Antibody Fv variants modelled against a phage transcriptional repressor

The target was a phage transcriptional repressor, with the sequence: MALYSETEKTNIAENIKLTRLSSGETLEQFAKRFGVSKAVVCNWEHKRNAPKLPTMLKIADLAGVSVIDLLNKKIEV

The starting Fv, numbered sequentially along its heavy and light chains, was: VH: EVQLVQSGAEVKKPGSSVKVSCKASGGTIRRYEVSWVRQAPGQGLEWMGAIIPILDFINYAQKFQGRVTITADESTSTAYMELSSLRSEDTAVYYCARLGSTSTALDYWGQGTLVTVSS VL: NFMLTQPHSVSESPGKTVTISCTRSSGSIRGKFIQWYQQRPGSAPTTVIYEANKRPSGVPDRFSGSIDSSSNSASLTISGLKTEDEADYYCQSSDTLKLITVFGGGTKLTVL

All structures and binding outcomes described here were predicted by computation, and none was measured in an experiment.

Candidate 1 carried heavy Arg30→Tyr/light Leu97→Val. Heavy Arg30, in CDR-H1, had formed a salt bridge with target Glu8 and a hydrogen bond to the backbone of target Leu3, while light Leu97, in CDR-L3, had rested against target Asp61. The modelled interface deteriorated, and the starting Fv remained the working design. No reliable binding mode emerged. Loss of the salt bridge was a plausible cause, but the two mutations were not separated.

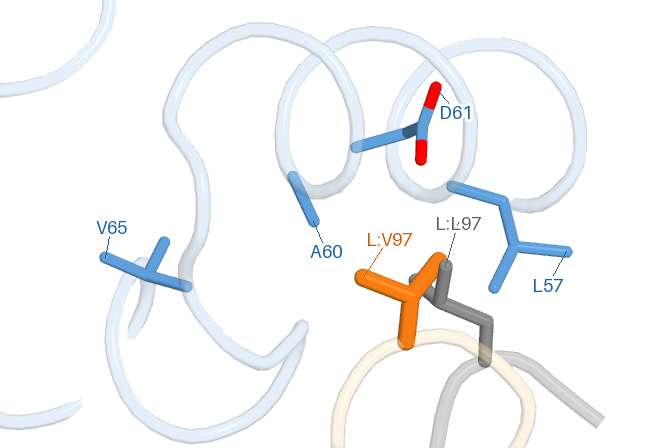
Light Leu97→Val is shown near target Leu57, Ala60, Asp61 and Val65, with the old side chain in gray, the new one in orange and target residues in blue. Each close-up shows one of several predicted models, with close polar atoms joined by dashes; the text follows the consensus of the predictions, so the two can differ.

Candidate 2 combined heavy Tyr32→His/light Asn53→Ser. The tyrosine, in CDR-H1, had lain against target Asn72, whereas the asparagine, in CDR-L2, had no persistent contact with the target. The pair was predicted to be deleterious and was dropped. The complex could not be modelled with confidence, leaving no contacts to explain the result.

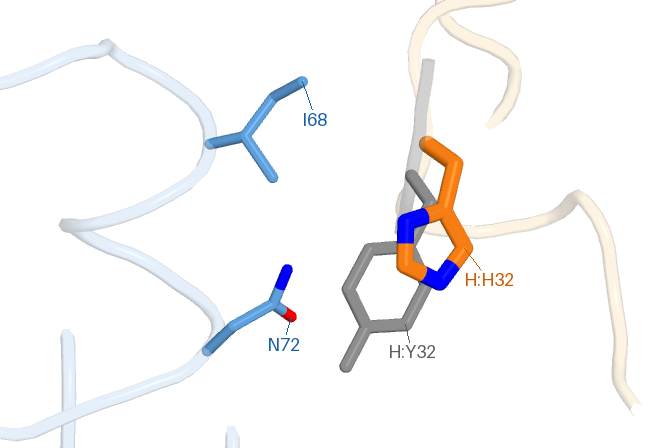
Heavy Tyr32→His is shown with target Ile68 and Asn72.

Candidate 3 introduced heavy Ser103→Gly in CDR-H3, where the serine had not consistently reached the target. The mutation was predicted to be neutral and was not kept. The glycine only grazed target Ser66 and Asp69, and heavy Phe57 lost its contact with target Leu57. Removing the side chain apparently offered little in this setting.

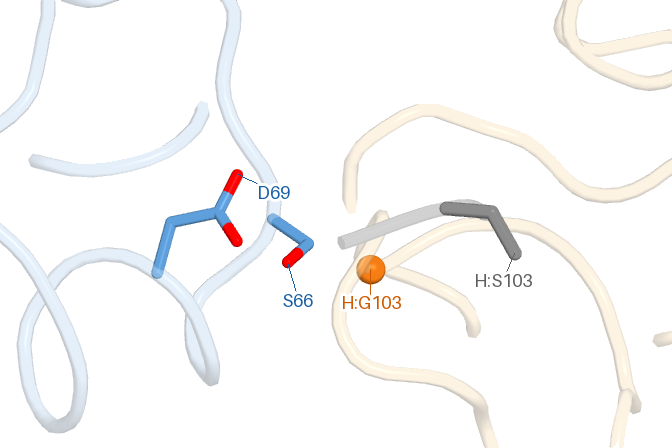
Heavy Ser103→Gly is shown with target Ser66 and Asp69, the previous binder superimposed on the new pose.

Candidate 4 carried heavy Arg30→Ile/heavy Leu99→Lys, replacing the arginine that engaged target Leu3 and Glu8 and a CDR-H3 leucine that packed against target Ile68. The modelled interface deteriorated, and neither mutation was retained. The Fv could not be placed reliably. Either removing a salt bridge or bringing a charge next to a hydrophobic residue could have been responsible.

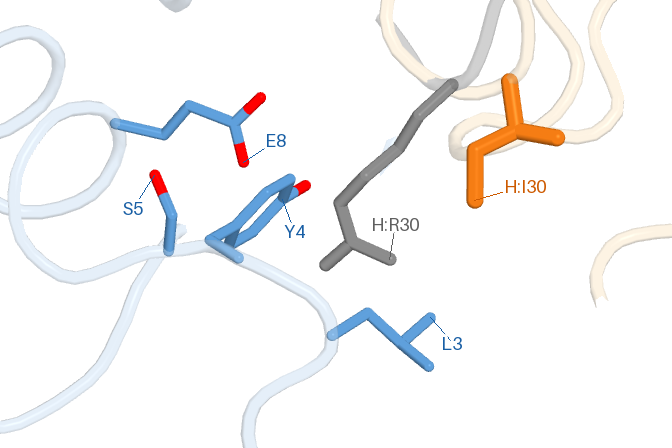
Heavy Arg30→Ile is shown with target Leu3, Tyr4, Ser5 and Glu8.

In candidate 5, heavy Ile54→Val shortened a CDR-H2 side chain that sat against target Tyr4. The modelled interface improved markedly, and this became the working design. Valine preserved the contact, and new packing appeared between heavy Leu55 and target Tyr4, heavy Arg30 and target Glu8, and heavy Tyr32 and target Ile68. Having one carbon fewer probably let the neighbouring residues settle closer to the target.

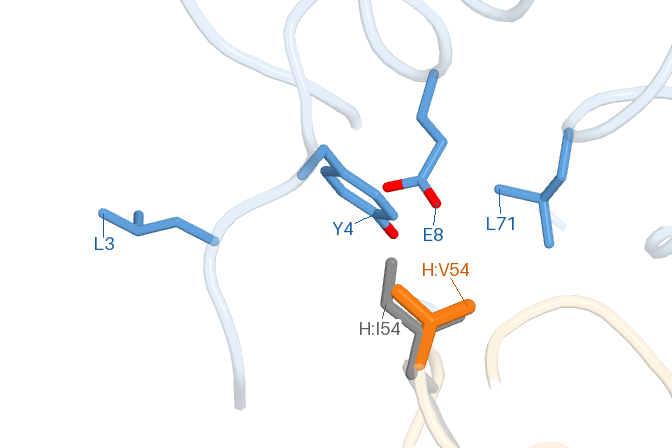
Heavy Ile54→Val is shown with target Leu3, Tyr4, Glu8 and Leu71.

Candidate 6 introduced heavy Arg31→Lys in CDR-H1. The arginine had packed against target Glu8 and Asn72, forming a salt bridge with the former and both backbone and side-chain hydrogen bonds with the latter. The mutation was predicted to be strongly deleterious and was discarded. Lysine kept only the backbone bond and packing with target Asn72. Heavy Arg30 also stopped packing against target Glu8, and heavy Tyr32 lost target Ile68 and Asn72. Positive charge alone seemed unable to replace the hydrogen-bonding geometry of arginine.

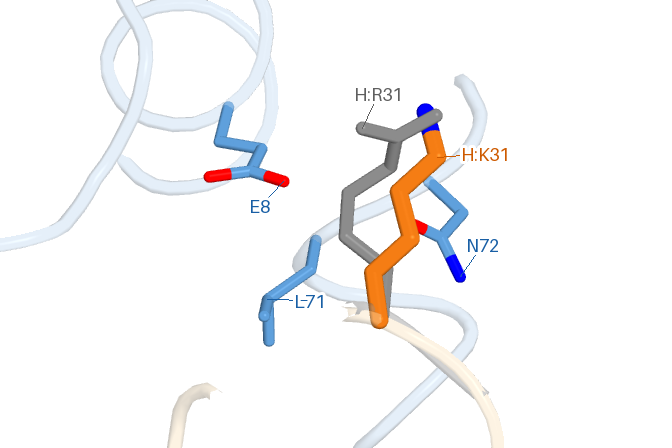
Heavy Arg31→Lys is shown with target Glu8, Leu71 and Asn72.

Candidate 7 combined heavy Tyr32→His/light Leu97→Phe. In the working design, the tyrosine touched target Ile68 and Asn72, and the leucine touched target Asp61. A sharp deterioration of the modelled interface followed, and the pair was set aside. With no dependable structure, it was unclear whether the smaller, more polar histidine or the bulkier phenylalanine mattered more.

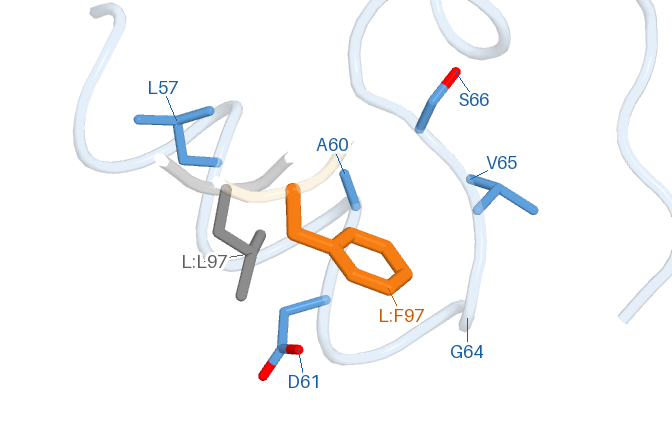
Light Leu97→Phe is shown with target Leu57, Ala60, Asp61, Gly64, Val65 and Ser66.

Candidate 8 carried heavy Arg31→Asn/heavy Leu99→Asn, replacing the arginine that engaged target Glu8 and Asn72 and the leucine beside target Ile68. Together the mutations were predicted to be beneficial, and both entered the working design. Heavy Asn31 gave up the salt bridge but kept the backbone and side-chain hydrogen bonds to target Asn72, while heavy Asn99 only brushed target Ile68. Heavy Arg30 and Tyr32 lost their packing contacts, but light Phe33 now met target Val65 and Ser66, and light Leu99 met target Leu57. The Fv may have shifted to engage its light chain more fully, although neither mutation could be credited alone.

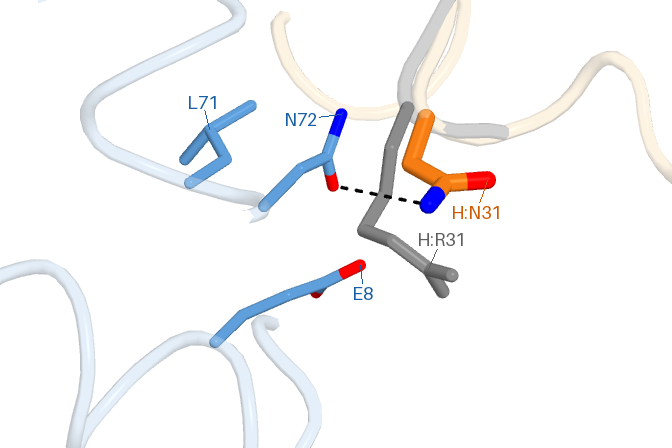
Heavy Arg31→Asn is shown with target Glu8, Leu71 and Asn72.

Candidate 9, heavy Val54→Ile, restored the starting residue where valine lay against target Tyr4. The modelled interface deteriorated, so valine stayed. Isoleucine touched the same tyrosine, and the contacts did not explain the difference, but the result agreed with candidate 5 in suggesting limited room at this position.

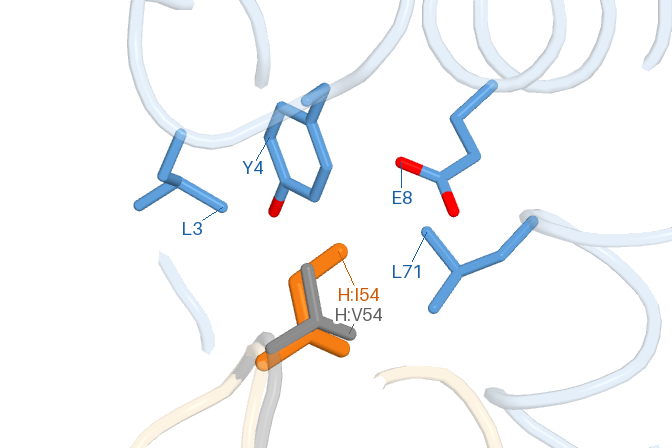
Heavy Val54→Ile is shown with target Leu3, Tyr4, Glu8 and Leu71.

Candidate 10 applied heavy Ser103→Gly to the current working design, in which the serine still lacked a stable target contact. The mutation was predicted to be beneficial and was carried forward. The glycine backbone formed hydrogen bonds with target Ser66 and Asp69, and light Phe33 exchanged target Ser66 for Gly64. Since the same mutation had been neutral in candidate 3, the intervening changes had probably positioned CDR-H3 so that glycine could bring its backbone within bonding distance.

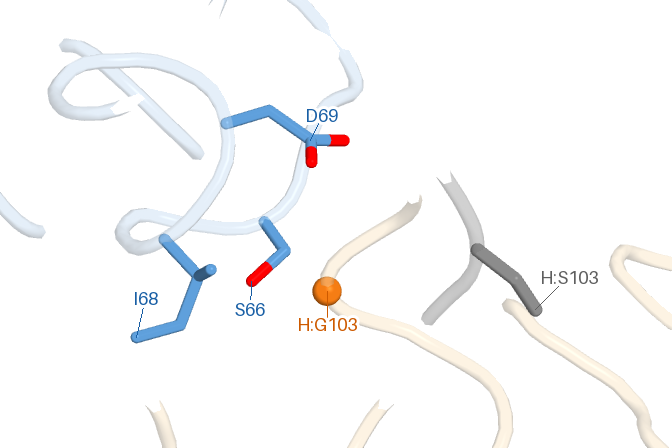
Heavy Ser103→Gly is shown with target Ser66, Ile68 and Asp69, the previous binder superimposed on the new pose.

In candidate 11, heavy Asn31→Lys replaced a residue that packed against target Asn72 and bonded to it through both backbone and side chain. The prediction was deleterious, and asparagine was retained. Lysine preserved the packing and backbone bond but not the side-chain bond. Because both arginine and asparagine made that bond, it appeared to matter more here than positive charge.

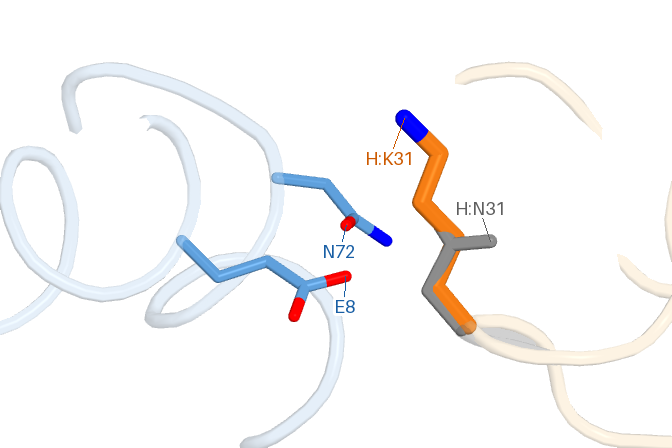
Heavy Asn31→Lys is shown with target Glu8 and Asn72.

Candidate 12 combined heavy Thr102→Asn/light Phe33→Thr. The CDR-H3 threonine had made glancing contact with target Asp69 and Lys73, and the CDR-L1 phenylalanine had covered target Gly64 and Val65. The modelled interface deteriorated, leaving the working design unchanged. Neither new residue held a contact with the target, and heavy Gly103 lost its hydrogen bonds. Either mutation might have displaced the CDR-H3 backbone.

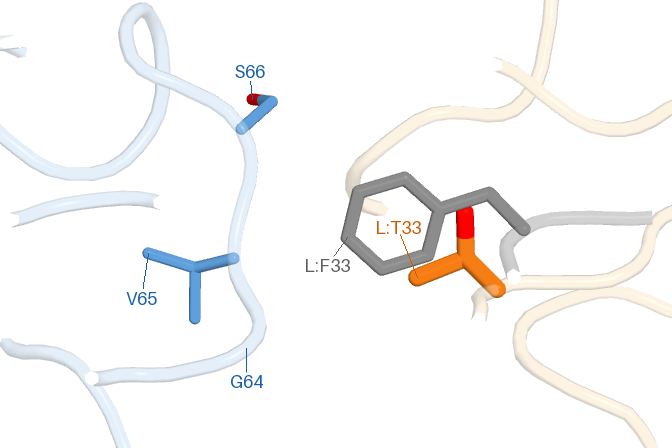
Light Phe33→Thr is shown with target Gly64, Val65 and Ser66.

Candidate 13 carried heavy Phe57→Ala/light Thr96→Arg. The phenylalanine, in CDR-H2, had leaned on target Leu53, and the threonine, in CDR-L3, had formed a hydrogen bond with target Asp61. The modelled interface improved, and both mutations were kept. Alanine still touched target Leu53, while arginine formed a salt bridge with target Asp61 and lay along target Gly64 and Val65. Light Phe33 relinquished those last residues, and light Leu99 lost a contact with target Val67. Pairing a long cationic side chain with the aspartate was a plausible source of the gain, but its effect was not isolated from that of the alanine.

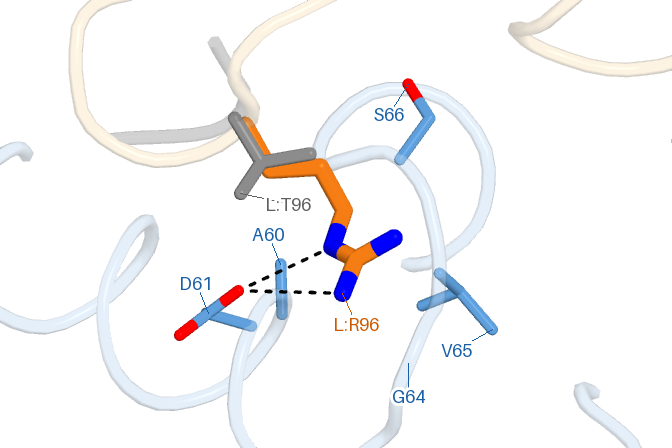
Light Thr96→Arg is shown with target Ala60, Asp61, Gly64, Val65 and Ser66.

Candidate 14 introduced heavy Ser101→Glu at a CDR-H3 position that skimmed target Asp69 and Lys73. The modelled interface was essentially unchanged, and serine was retained. Glutamate made only marginal contact with target Asp69, and heavy Asn31 gained packing against target Asn72. The position was probably too peripheral for the added charge to matter.

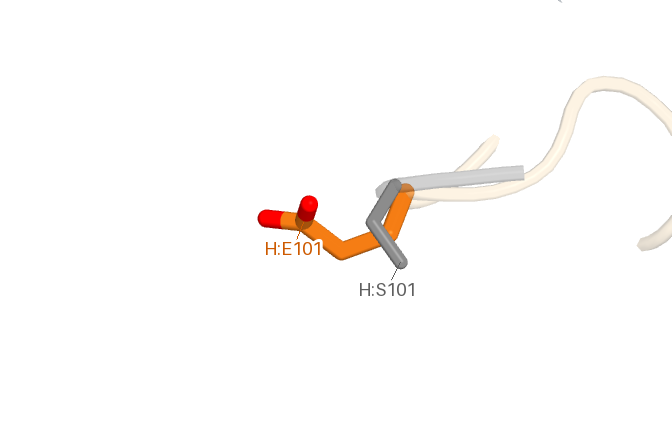
Heavy Ser101→Glu is shown, with no target residue near enough to be drawn.

Candidate 15 combined heavy Arg30→Asp/heavy Gly103→Arg. The arginine had bonded to target Leu3 and Glu8, and the glycine to target Ser66 and Asp69. The pair was predicted to be severely deleterious and was rejected. Both positions disengaged, although heavy Asn99 gained packing against target Ile68 and heavy Thr102 a backbone hydrogen bond to target Lys73. A short acidic residue facing target Glu8 and a bulky one where the backbone had approached closely could each have contributed.

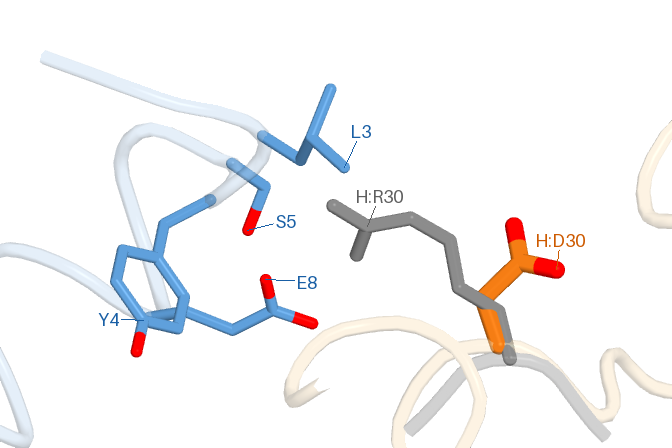
Heavy Arg30→Asp is shown with target Leu3, Tyr4, Ser5 and Glu8.

Candidate 16 carried heavy Ile52→Leu/heavy Asp56→Ser, both in CDR-H2. The isoleucine had packed against target Ile68, and the aspartate had no lasting target contact. The modelled interface deteriorated, and the mutations were not adopted. Leucine still met target Ile68, and heavy Asn31 and Asn99 gained packing against target Asn72 and Ile68, respectively, but heavy Ala57 lost target Leu53. These mixed changes gave no clear explanation.

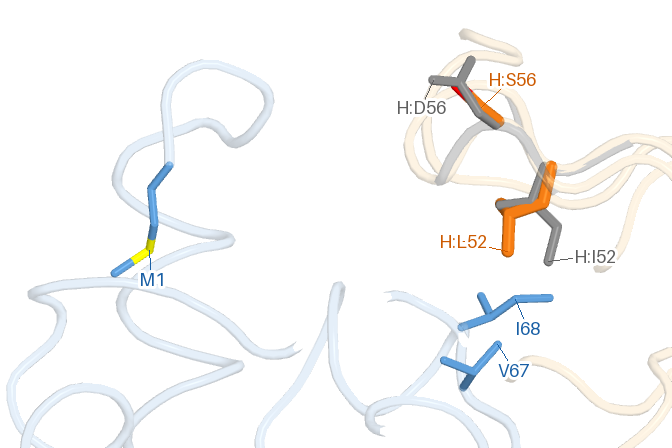
Heavy Ile52→Leu/heavy Asp56→Ser is shown with target Met1, Val67 and Ile68.

The best design overall was candidate 13, which differed from the start by heavy Arg31→Asn/Ile54→Val/Phe57→Ala/Leu99→Asn/Ser103→Gly and light Thr96→Arg. Its interface was modelled with confidence and was predicted to be greatly improved over that of the starting Fv. Its sequence was: VH: EVQLVQSGAEVKKPGSSVKVSCKASGGTIRNYEVSWVRQAPGQGLEWMGAIIPVLDAINYAQKFQGRVTITADESTSTAYMELSSLRSEDTAVYYCARNGSTGTALDYWGQGTLVTVSS VL: NFMLTQPHSVSESPGKTVTISCTRSSGSIRGKFIQWYQQRPGSAPTTVIYEANKRPSGVPDRFSGSIDSSSNSASLTISGLKTEDEADYYCQSSDRLKLITVFGGGTKLTVL

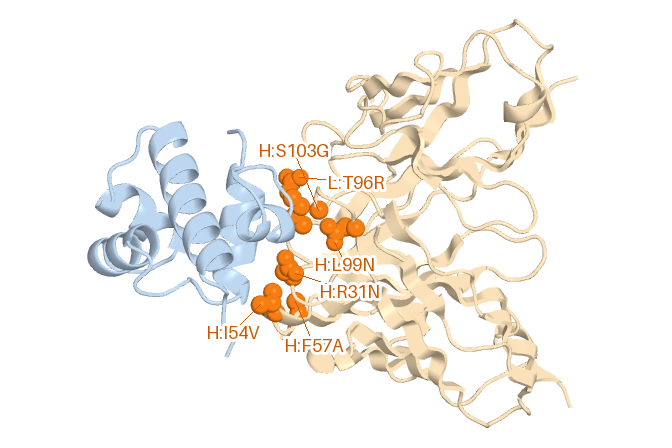
The whole final complex is shown with the target in pale blue, the binder in pale orange and the side chains that differ from the start as orange spheres.

Overall, the predictions favored a hydrophobic CDR-H2 patch flanked by specific polar contacts. Heavy Ile52 lay against target Ile68, heavy Leu55 against target Tyr4, Leu53, Val67 and Leu71, and heavy Val54, preferred over isoleucine, against target Tyr4. Light Leu97 added packing with target Lys58 and Asp61, and light Leu99 with target Leu57. The favored polar residues were arginine at heavy 30 for target Glu8 and the Leu3 backbone, a side chain at heavy 31 able to hydrogen-bond to target Asn72, and, given suitable surroundings, glycine at heavy 103 for backbone bonds to target Ser66 and Asp69. Light Arg96, opposite target Asp61, was favored jointly with heavy Ala57. The predictions disfavored lysine at heavy 31 and, on the evidence of paired mutations only, replacing heavy Arg30, Tyr32 or Ile52, replacing light Phe33 or Leu97, or placing a bulky residue at heavy 103.